# Mutating a minibinder against immunity protein Imm1

The target was immunity protein Imm1 from Lentzea, possibly a single domain of it.

Target sequence: MATLEIWYDQKPDNDYGPGDPAIIVTTHEELTAFIDRVSERSGAQPCPSVVEVSIAEDPYGFPTINAGIGSDRGYVRVSGADELRATPGSPDATGERVYDFQGHETLVAASCEVPLATVRVVLAAYLDHGGLIPADFPHLAPVS

Starting minibinder: MHFPPFSEEEVEEIFSLYREFYGADESDEDLRLLEENKDDPEMLEIIFKYMVKHVRFYLINHQ

Backbone model:
Amino acid sequence: MATLEIWYDQKPDNDYGPGDPAIIVTTHEELTAFIDRVSERSGAQPCPSVVEVSIAEDPYGFPTINAGIGSDRGYVRVSGADELRATPGSPDATGERVYDFQGHETLVAASCEVPLATVRVVLAAYLDHGGLIPADFPHLAPVS
Amino acid sequence: MHFPPFSEEEVEEIFSLYREFYGADESDEDLRLLEENKDDPEMLEIIFKYMVKHVRFYLINHQ
């Protein structure tokens, strides 16, 4: 299994800064607990949080993960060297959702939002495959 | 200051984009933090990685 580095505001007052280290996750139990914690905090926030996940052994390598973790829903974007994939939610969903990356708003297409259970599956796969996600992974589709 | 695997040109580009995306005040504060920790390679890596992650996040999410 890989060692994940997760970039997330670890402090209640959103005062995480450049000198604060990433959260380290190495097991499925740690990953589940992390997602549960973010999901709970997202429910108490004006908008849900998005986190960035990479491999501690190759922190600047690809692919990297952006994962929105809300109370019930979220999204995943997987950034490869030459490709971007995202969770394919409802194609009929229109507009955008606001997510919070360490105090910075970001807009996400509503059509990429999925149940939180799907976010858990994608992140677990990233952990299981040593910081990779198979090209034909069923919960991800290319983004144009 | 050197941050492998990045070239010096790539490091300067990261600083420039960070300033552009997140503003001069935040960028200047973080650059001061780098200088204050210039003799602490572990802290330098933490600070620079934070900046890289923020630049990449912006690029991915703000076409």
């Amino acid at each position: 299994m890989a060692t994940l580095e997760i970039w997330y505001d670890q402090k209640p007052d959103n005062d995480y800064g450049p000198g604060d280290p990433a959260i380290i996750v190495t097991t499925h139990e740690e990953l589940t607990a992390f997602i549960d914690r973010v999901s709970e905090r997202s429910g108490a926030q004006p908008c849900p949080s998005v986190v960035e996940v990479s491999i501690a052994e190759d922190p600047y390598g690809f692919p990297t993960i952006n994962a929105g973790i809300g109370s019930d829903r979220g999204y995943v974007r997987v950034s490869g060297a030459d490709e971007l994939r995202a969770t394919p939610g409802s194609p009929d969903a229109t507009g955008e959702r606001v997510y919070d990356f360490q105090g910075h708003e970001t807009l996400v297409a509503a059509s990429c939002e999925v149940p939180l259970a799907t976010v858990r599956v994608v992140l677990a796969a990233y952990l299981d495959h040593g910081g990779l996600i198979p090209a034909d992974f069923p919960h991800l589709a290319p983004v144009s | 200051m050197h941050f492998p695997p990045f070239s010096e040109e790539e490091v300067e580009e990261i600083f420039s984009l960070y300033r552009e995306f997140y503003g001069a005040d935040e960028s200047d504060e973080d650059l001061r933090l780098l200088e204050e920790n210039k003799d602490d390679p572990e802290m330098l890596e933490i600070i620079f990685k934070y900046m890289v992650k923020h630049v990449r996040f912006y690029l991915i999410n703000h076409q």

All structures and binding changes described here were computed, and none was observed in an experiment.

## I60->Y

The first variant, I60->Y in the binder's third helix, ranked about level with the starting design. Isoleucine had rested against target S79. Tyrosine kept that contact, reached target F62 and made a backbone hydrogen bond to target R77. These additions brought no clear predicted benefit, so the starting design remained the reference.

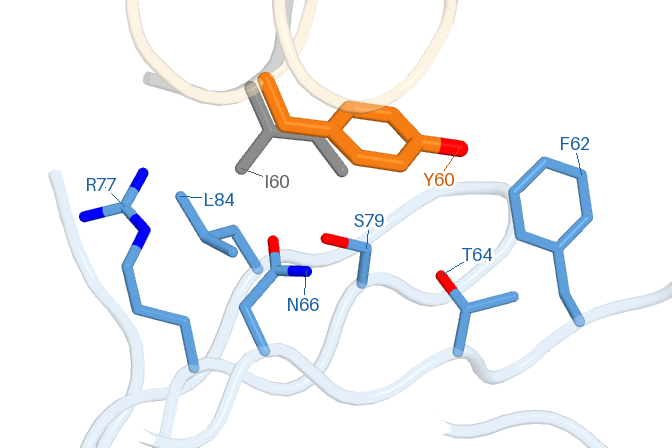
I60->Y near target F62, R77 and S79, with the old side chain in gray, the new one in orange and target residues in blue. Each close-up shows one of several predicted models, with close polar atoms joined by dashes; the text follows the consensus of the predictions, so the two can differ.

## L33->Q

Changing L33->Q in the second helix left predicted binding essentially unchanged. Leucine had lain against P18 in a target loop, whereas the more polar glutamine only grazed it. Binder Y50 also lost touch with target W7. Neither loss appeared to cost much, but the mutation was not kept.

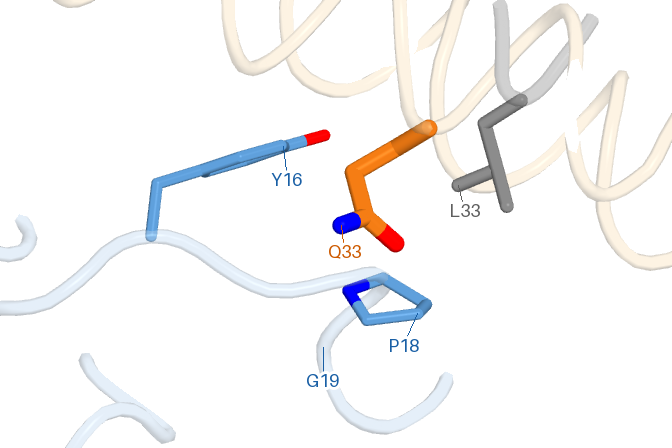
L33->Q beside target Y16, P18 and G19.

## P5->D, R56->Q and N61->Q

Together, P5->D, R56->Q and N61->Q were predicted to strengthen binding, and this variant became the reference.

In the binder's opening loop, P5 had touched target Y60, while aspartate found no lasting partner. In the third helix, Q56 preserved the arginine's hydrogen bond to the backbone of target Y60 but gave up its packing against that residue.

Position 61, at the end of the same helix, gained contacts. Asparagine had hydrogen-bonded to target N66. Glutamine, one carbon longer, also bonded to target Y75 and the backbone of target L107, and lay against Y75 and T106. Nearby, binder K53 picked up contact with target Y60, and binder F57 with target E52. The longer reach of Q61 was a plausible source of the gain, though this variant alone could not separate the three mutations.

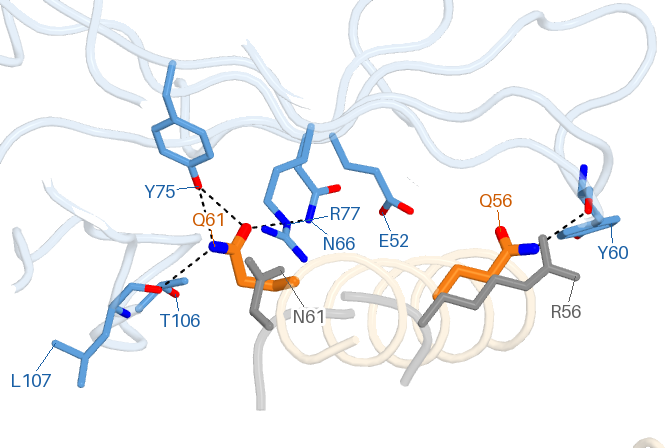
N61->Q and R56->Q with target Y60, N66, Y75, T106 and L107.

## Y50->L

With Y50->L in the third helix, the design ranked far lower than the reference. Tyrosine had spanned target W7 and the loop residues Y16, G17 and P18. With leucine, the binder could not be placed reliably on the target, so there were no new contacts to compare. A broad, flat ring suits tryptophan and proline surfaces, and the smaller, branched leucine probably could not replace it. Y50 stayed.

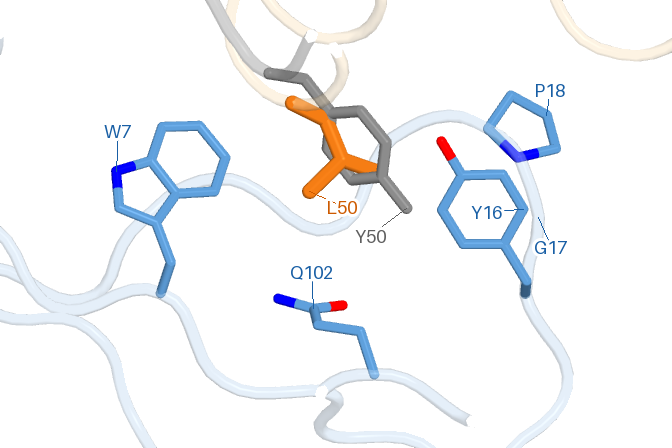
Y50->L alongside target W7, Y16, G17 and P18.

## I60->D

The mutation I60->D was predicted to weaken binding and was dropped. In this reference, isoleucine sat against target T64, N66 and S79. Aspartate hydrogen-bonded to T64 and N66 instead, and kept the backbone bond to target R77.

Elsewhere, binder F21 and I46 gained contacts, but binder E26 lost its hydrogen bond to target H104, and binder F57 lost its backbone bonds to target E52 and N66. Stripping water from a carboxylate is costly, and the new bonds may not have repaid that cost or the lost packing.

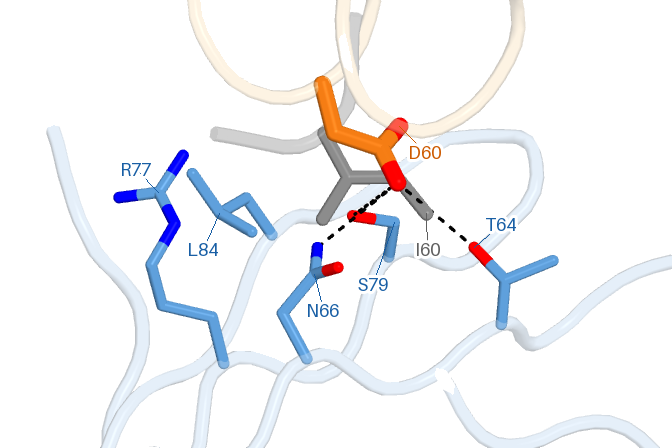
I60->D among target T64, N66, R77 and S79.

## E26->L, K49->E and I60->L

Combining E26->L, K49->E and I60->L ranked far lower, and the reference stood. No trustworthy bound arrangement emerged, leaving only the old contacts as clues.

Binder E26, in the second helix, had hydrogen-bonded to target H104, which a leucine side chain cannot do. Binder K49, in the third, had formed a salt bridge with target E5 and lain against target W7, P59 and Y60. Glutamate there could have turned attraction into repulsion. I60->L altered the branching of the side chain facing target T64, N66 and S79. The charge reversal was a natural suspect, but any of the three could have contributed.

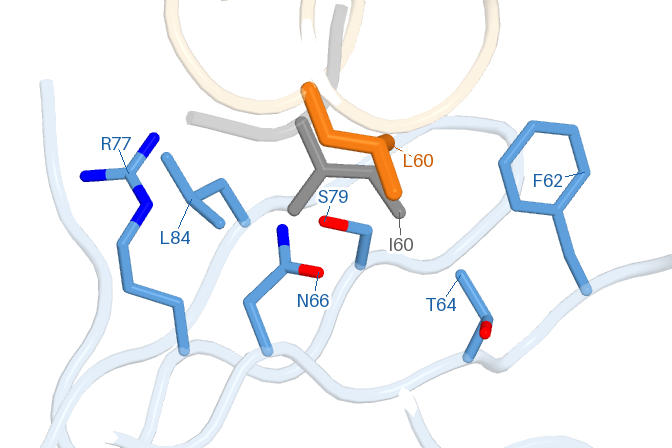
I60->L near target T64, N66, R77 and S79.

## K53->R

Predicted binding weakened with K53->R, in the middle of the third helix, so lysine was retained. Arginine preserved the packing against target W7 and E52, the salt bridge with E52 and the hydrogen bond to the backbone of target P59. It lacked lysine's hydrogen bond to target S54 and its contact with target Y60.

Binder Q56 and F57 also lost hydrogen bonds, although binder Q63 reached target L84. Positive charge alone was apparently not enough, and the wide, flat tip of arginine may have fitted less well than lysine's compact amine.

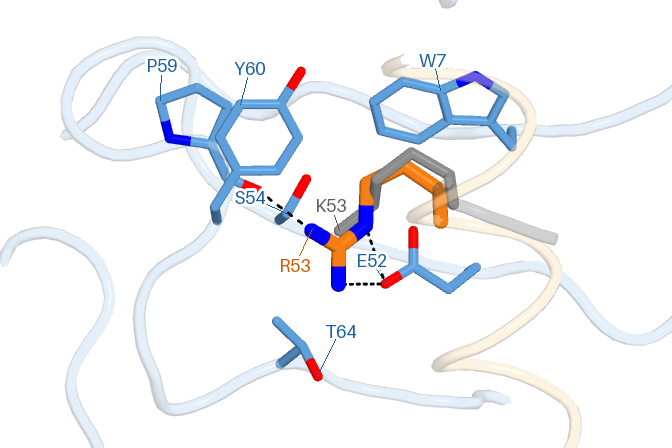
K53->R with target W7, E52, S54, P59 and Y60.

## I46->Q

The variant carrying I46->Q, early in the third helix, ranked higher and became the new reference. Isoleucine had simply touched target G19. Glutamine held that contact and added a hydrogen bond to the backbone of target D20. Loops often leave backbone groups available for bonding, and an amide can use them where a hydrocarbon cannot, which may explain the gain.

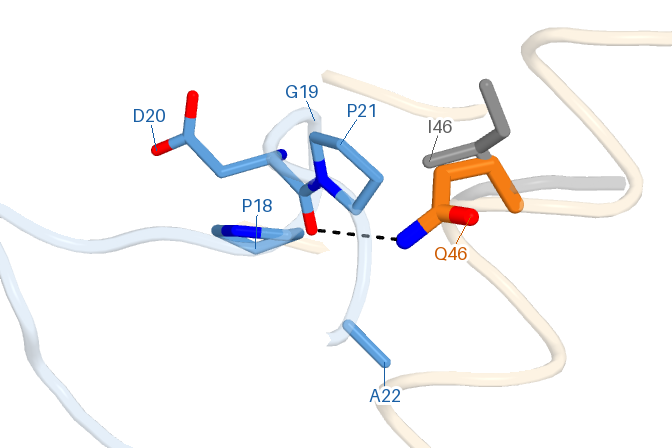
I46->Q beside the target stretch from P18 to A22.

## I14->T

In the first helix, I14->T made no appreciable difference to predicted binding. Neither side chain made persistent contact with the target, consistent with a position away from the interface. The reference kept I14.

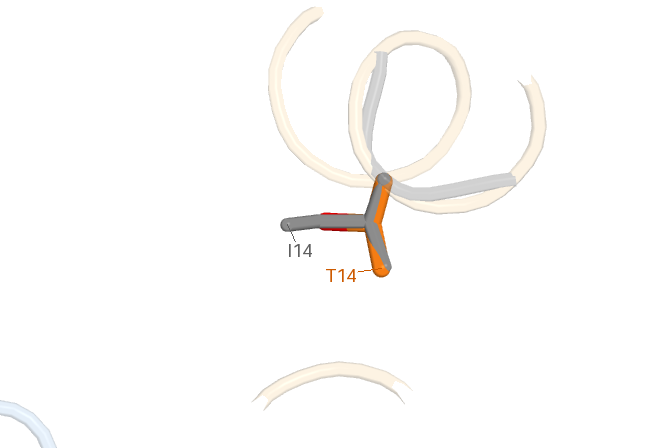
I14->T, with no target residue close enough to be drawn.

## F6->Y

The mutation F6->Y, in the binder's opening loop, was predicted to weaken binding greatly and was discarded. Both rings rested against target Y60, so the contacts did not explain the drop. The added hydroxyl may have been hard to accommodate, but that was only a guess.

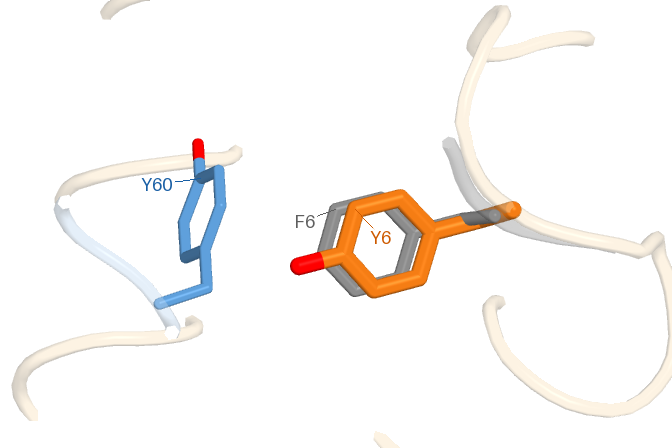
F6->Y next to target Y60.

## Q61->N

Reverting Q61->N ranked lower. Asparagine still touched target T106, but the hydrogen bonds to target N66, Y75 and the L107 backbone disappeared, as did the packing against Y75. Binder F57 lost its backbone bond to target N66, while binder Q46 gained contacts with target G19 and P21.

This variant isolated one of the three mutations adopted together earlier. Both side chains end in an amide, so the result suggested that glutamine's extra length mattered. Q61 stayed.

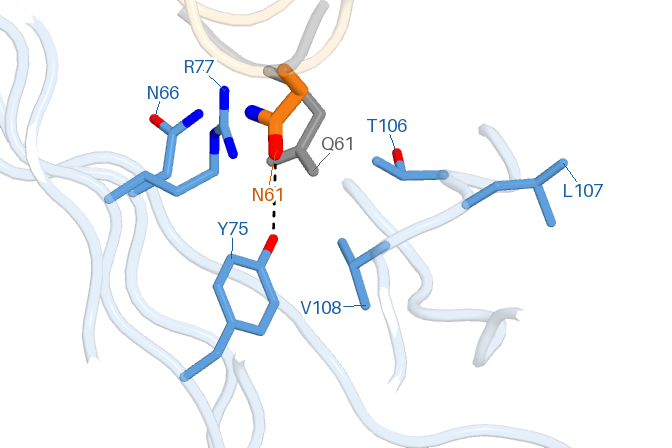
Q61->N with target N66, Y75, T106 and L107.

## L33->F, K53->R and I60->L

The trio L33->F, K53->R and I60->L was predicted to weaken binding sharply, and none was carried forward. Binder F33 extended the leucine's contact with target P18 to G19. Binder R53 kept the salt bridge with target E52 but again lost touch with target Y60, and binder Q56 again lost its bond to that residue's backbone. Binder L60 stayed against target N66 and S79 but no longer packed against T64 or R77.

K53->R had already ranked lower alone and probably contributed, although the larger drop could not be assigned to any one mutation.

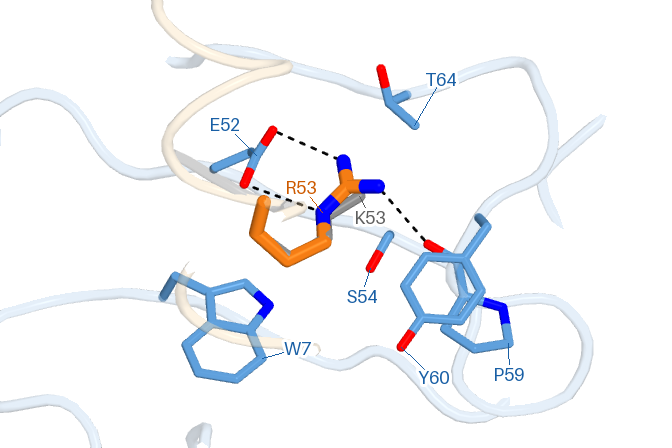
K53->R near target W7, E52, P59 and Y60.

## I60->Y on the current reference

Introduced into the design that now carried D5, Q46, Q56 and Q61, I60->Y ranked higher and became the reference. Tyrosine gave up the isoleucine's packing against target N66 and R77 but reached target F62. It retained contact with target T64 and S79 and the backbone bond to R77. Binder Q46 also met target P21, and binder Q63 hydrogen-bonded to target S79.

The same mutation had been neutral in the starting design, where tyrosine also reached F62 but did not touch T64. Its value therefore seemed to depend on the earlier mutations, perhaps through how they seated the helix.

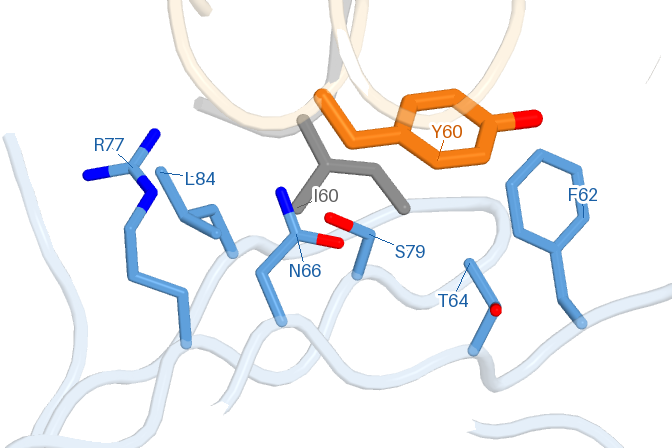
I60->Y with target F62, T64, R77 and S79.

## F6->N

Replacing the ring in the opening loop through F6->N was predicted to weaken binding. Asparagine did not maintain phenylalanine's contact with target Y60. Binder Q63 also lost its contacts with target S79 and L84, while binder Q46 touched target G19.

Since tyrosine had also ranked lower here, the position seemed to favor a ring without a polar group. F6 was retained.

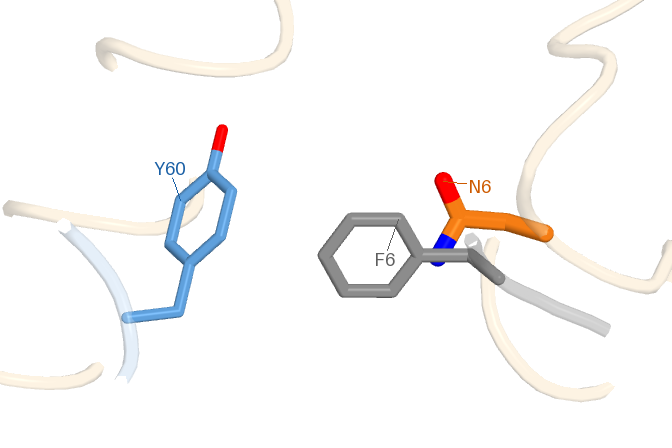
F6->N beside target Y60.

## Y60->L

The binder mutation Y60->L ranked lower, and tyrosine stayed. Leucine touched the same target residues, F62, T64 and S79, and kept the backbone bond to target R77, so the local contacts did not account for the result. One change appeared next door, where binder Q61 lost its hydrogen bond to the backbone of target L107. The larger ring may have filled the site better or helped position its neighbor.

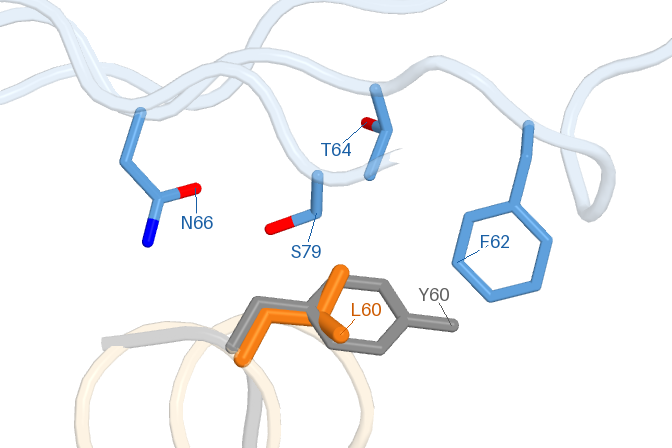
Binder Y60->L near target F62, T64 and S79.

## D30->M, K49->D and Y50->W

A variant with D30->M, K49->D and Y50->W ranked far below the reference and was set aside. In the second helix, M30 touched target P18, as aspartate had. Binder D49 stayed against target W7 and Y60 and hydrogen-bonded to the latter, but lost the salt bridge with target E5 and the contact with P59. Binder W50 covered target W7, G17 and P18 but missed Y16.

Binder Q56 gained packing against target Y60, while binder Q46 lost target P21 and binder Q61 lost its bond to target L107. Both variants with an acid at binder position 49 ranked far lower, consistent with repulsion from target E5, but neither tested that change alone.

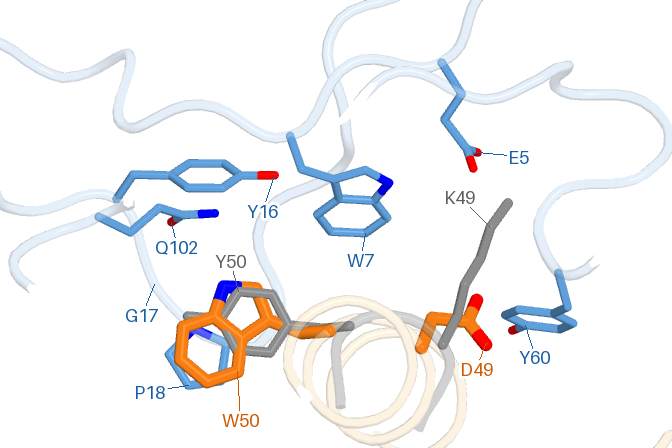
Y50->W and K49->D with target E5, W7, Y16, P18 and Y60.

## Q56->H

With Q56->H in the third helix, the ranking held roughly steady. Glutamine's hydrogen bond to the backbone of target Y60 gave way to histidine packing against that residue, apparently an even trade. The reference kept Q56.

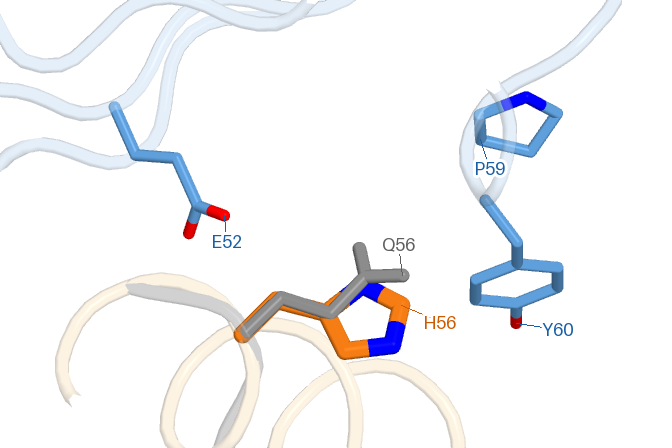
Q56->H near target E52, P59 and Y60.

## The final design

The best design carried P5->D, I46->Q, R56->Q, I60->Y and N61->Q. It ranked far higher than the starting minibinder, and its interface was modelled with confidence.

Final sequence: MHFPDFSEEEVEEIFSLYREFYGADESDEDLRLLEENKDDPEMLEQIFKYMVKHVQFYLYQHQ

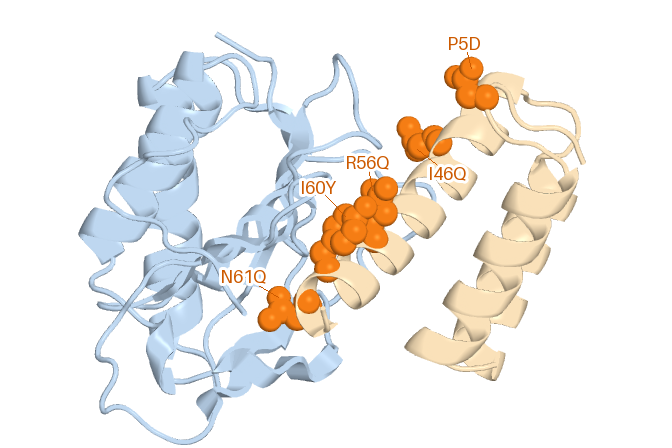
The final complex, with the target in pale blue, the binder in pale orange and side chains that differ from the start as orange spheres.

## What the predictions favor against Imm1

The binder's third helix carried most of the modelled interface. The predictions favored lysines at binder positions 49 and 53, facing target E5 and E52, and tyrosine at 50 to span target W7 and the Y16 to P18 loop. Binder H54 and F57 met the surface around target F101, and binder Y22 and E26 met target H104, though none of these was tested alone.

At the ends of that helix, the predictions favored glutamine at 46 beside the target's G19 to P21 loop, and glutamine at 61 to reach target N66, Y75 and L107. Tyrosine at binder position 60, against target F62, T64 and S79, helped once the other mutations were present. Outside the helix, phenylalanine was preferred at binder position 6, against target Y60. Binder positions 14, 33 and 56 tolerated threonine, glutamine and histidine, respectively.

The predictions argued against leucine at binder position 50, arginine at 53, aspartate or leucine at 60, asparagine at 61, and tyrosine or asparagine at 6. An acidic residue at 49 also looked best avoided, although that evidence came only from combined mutations.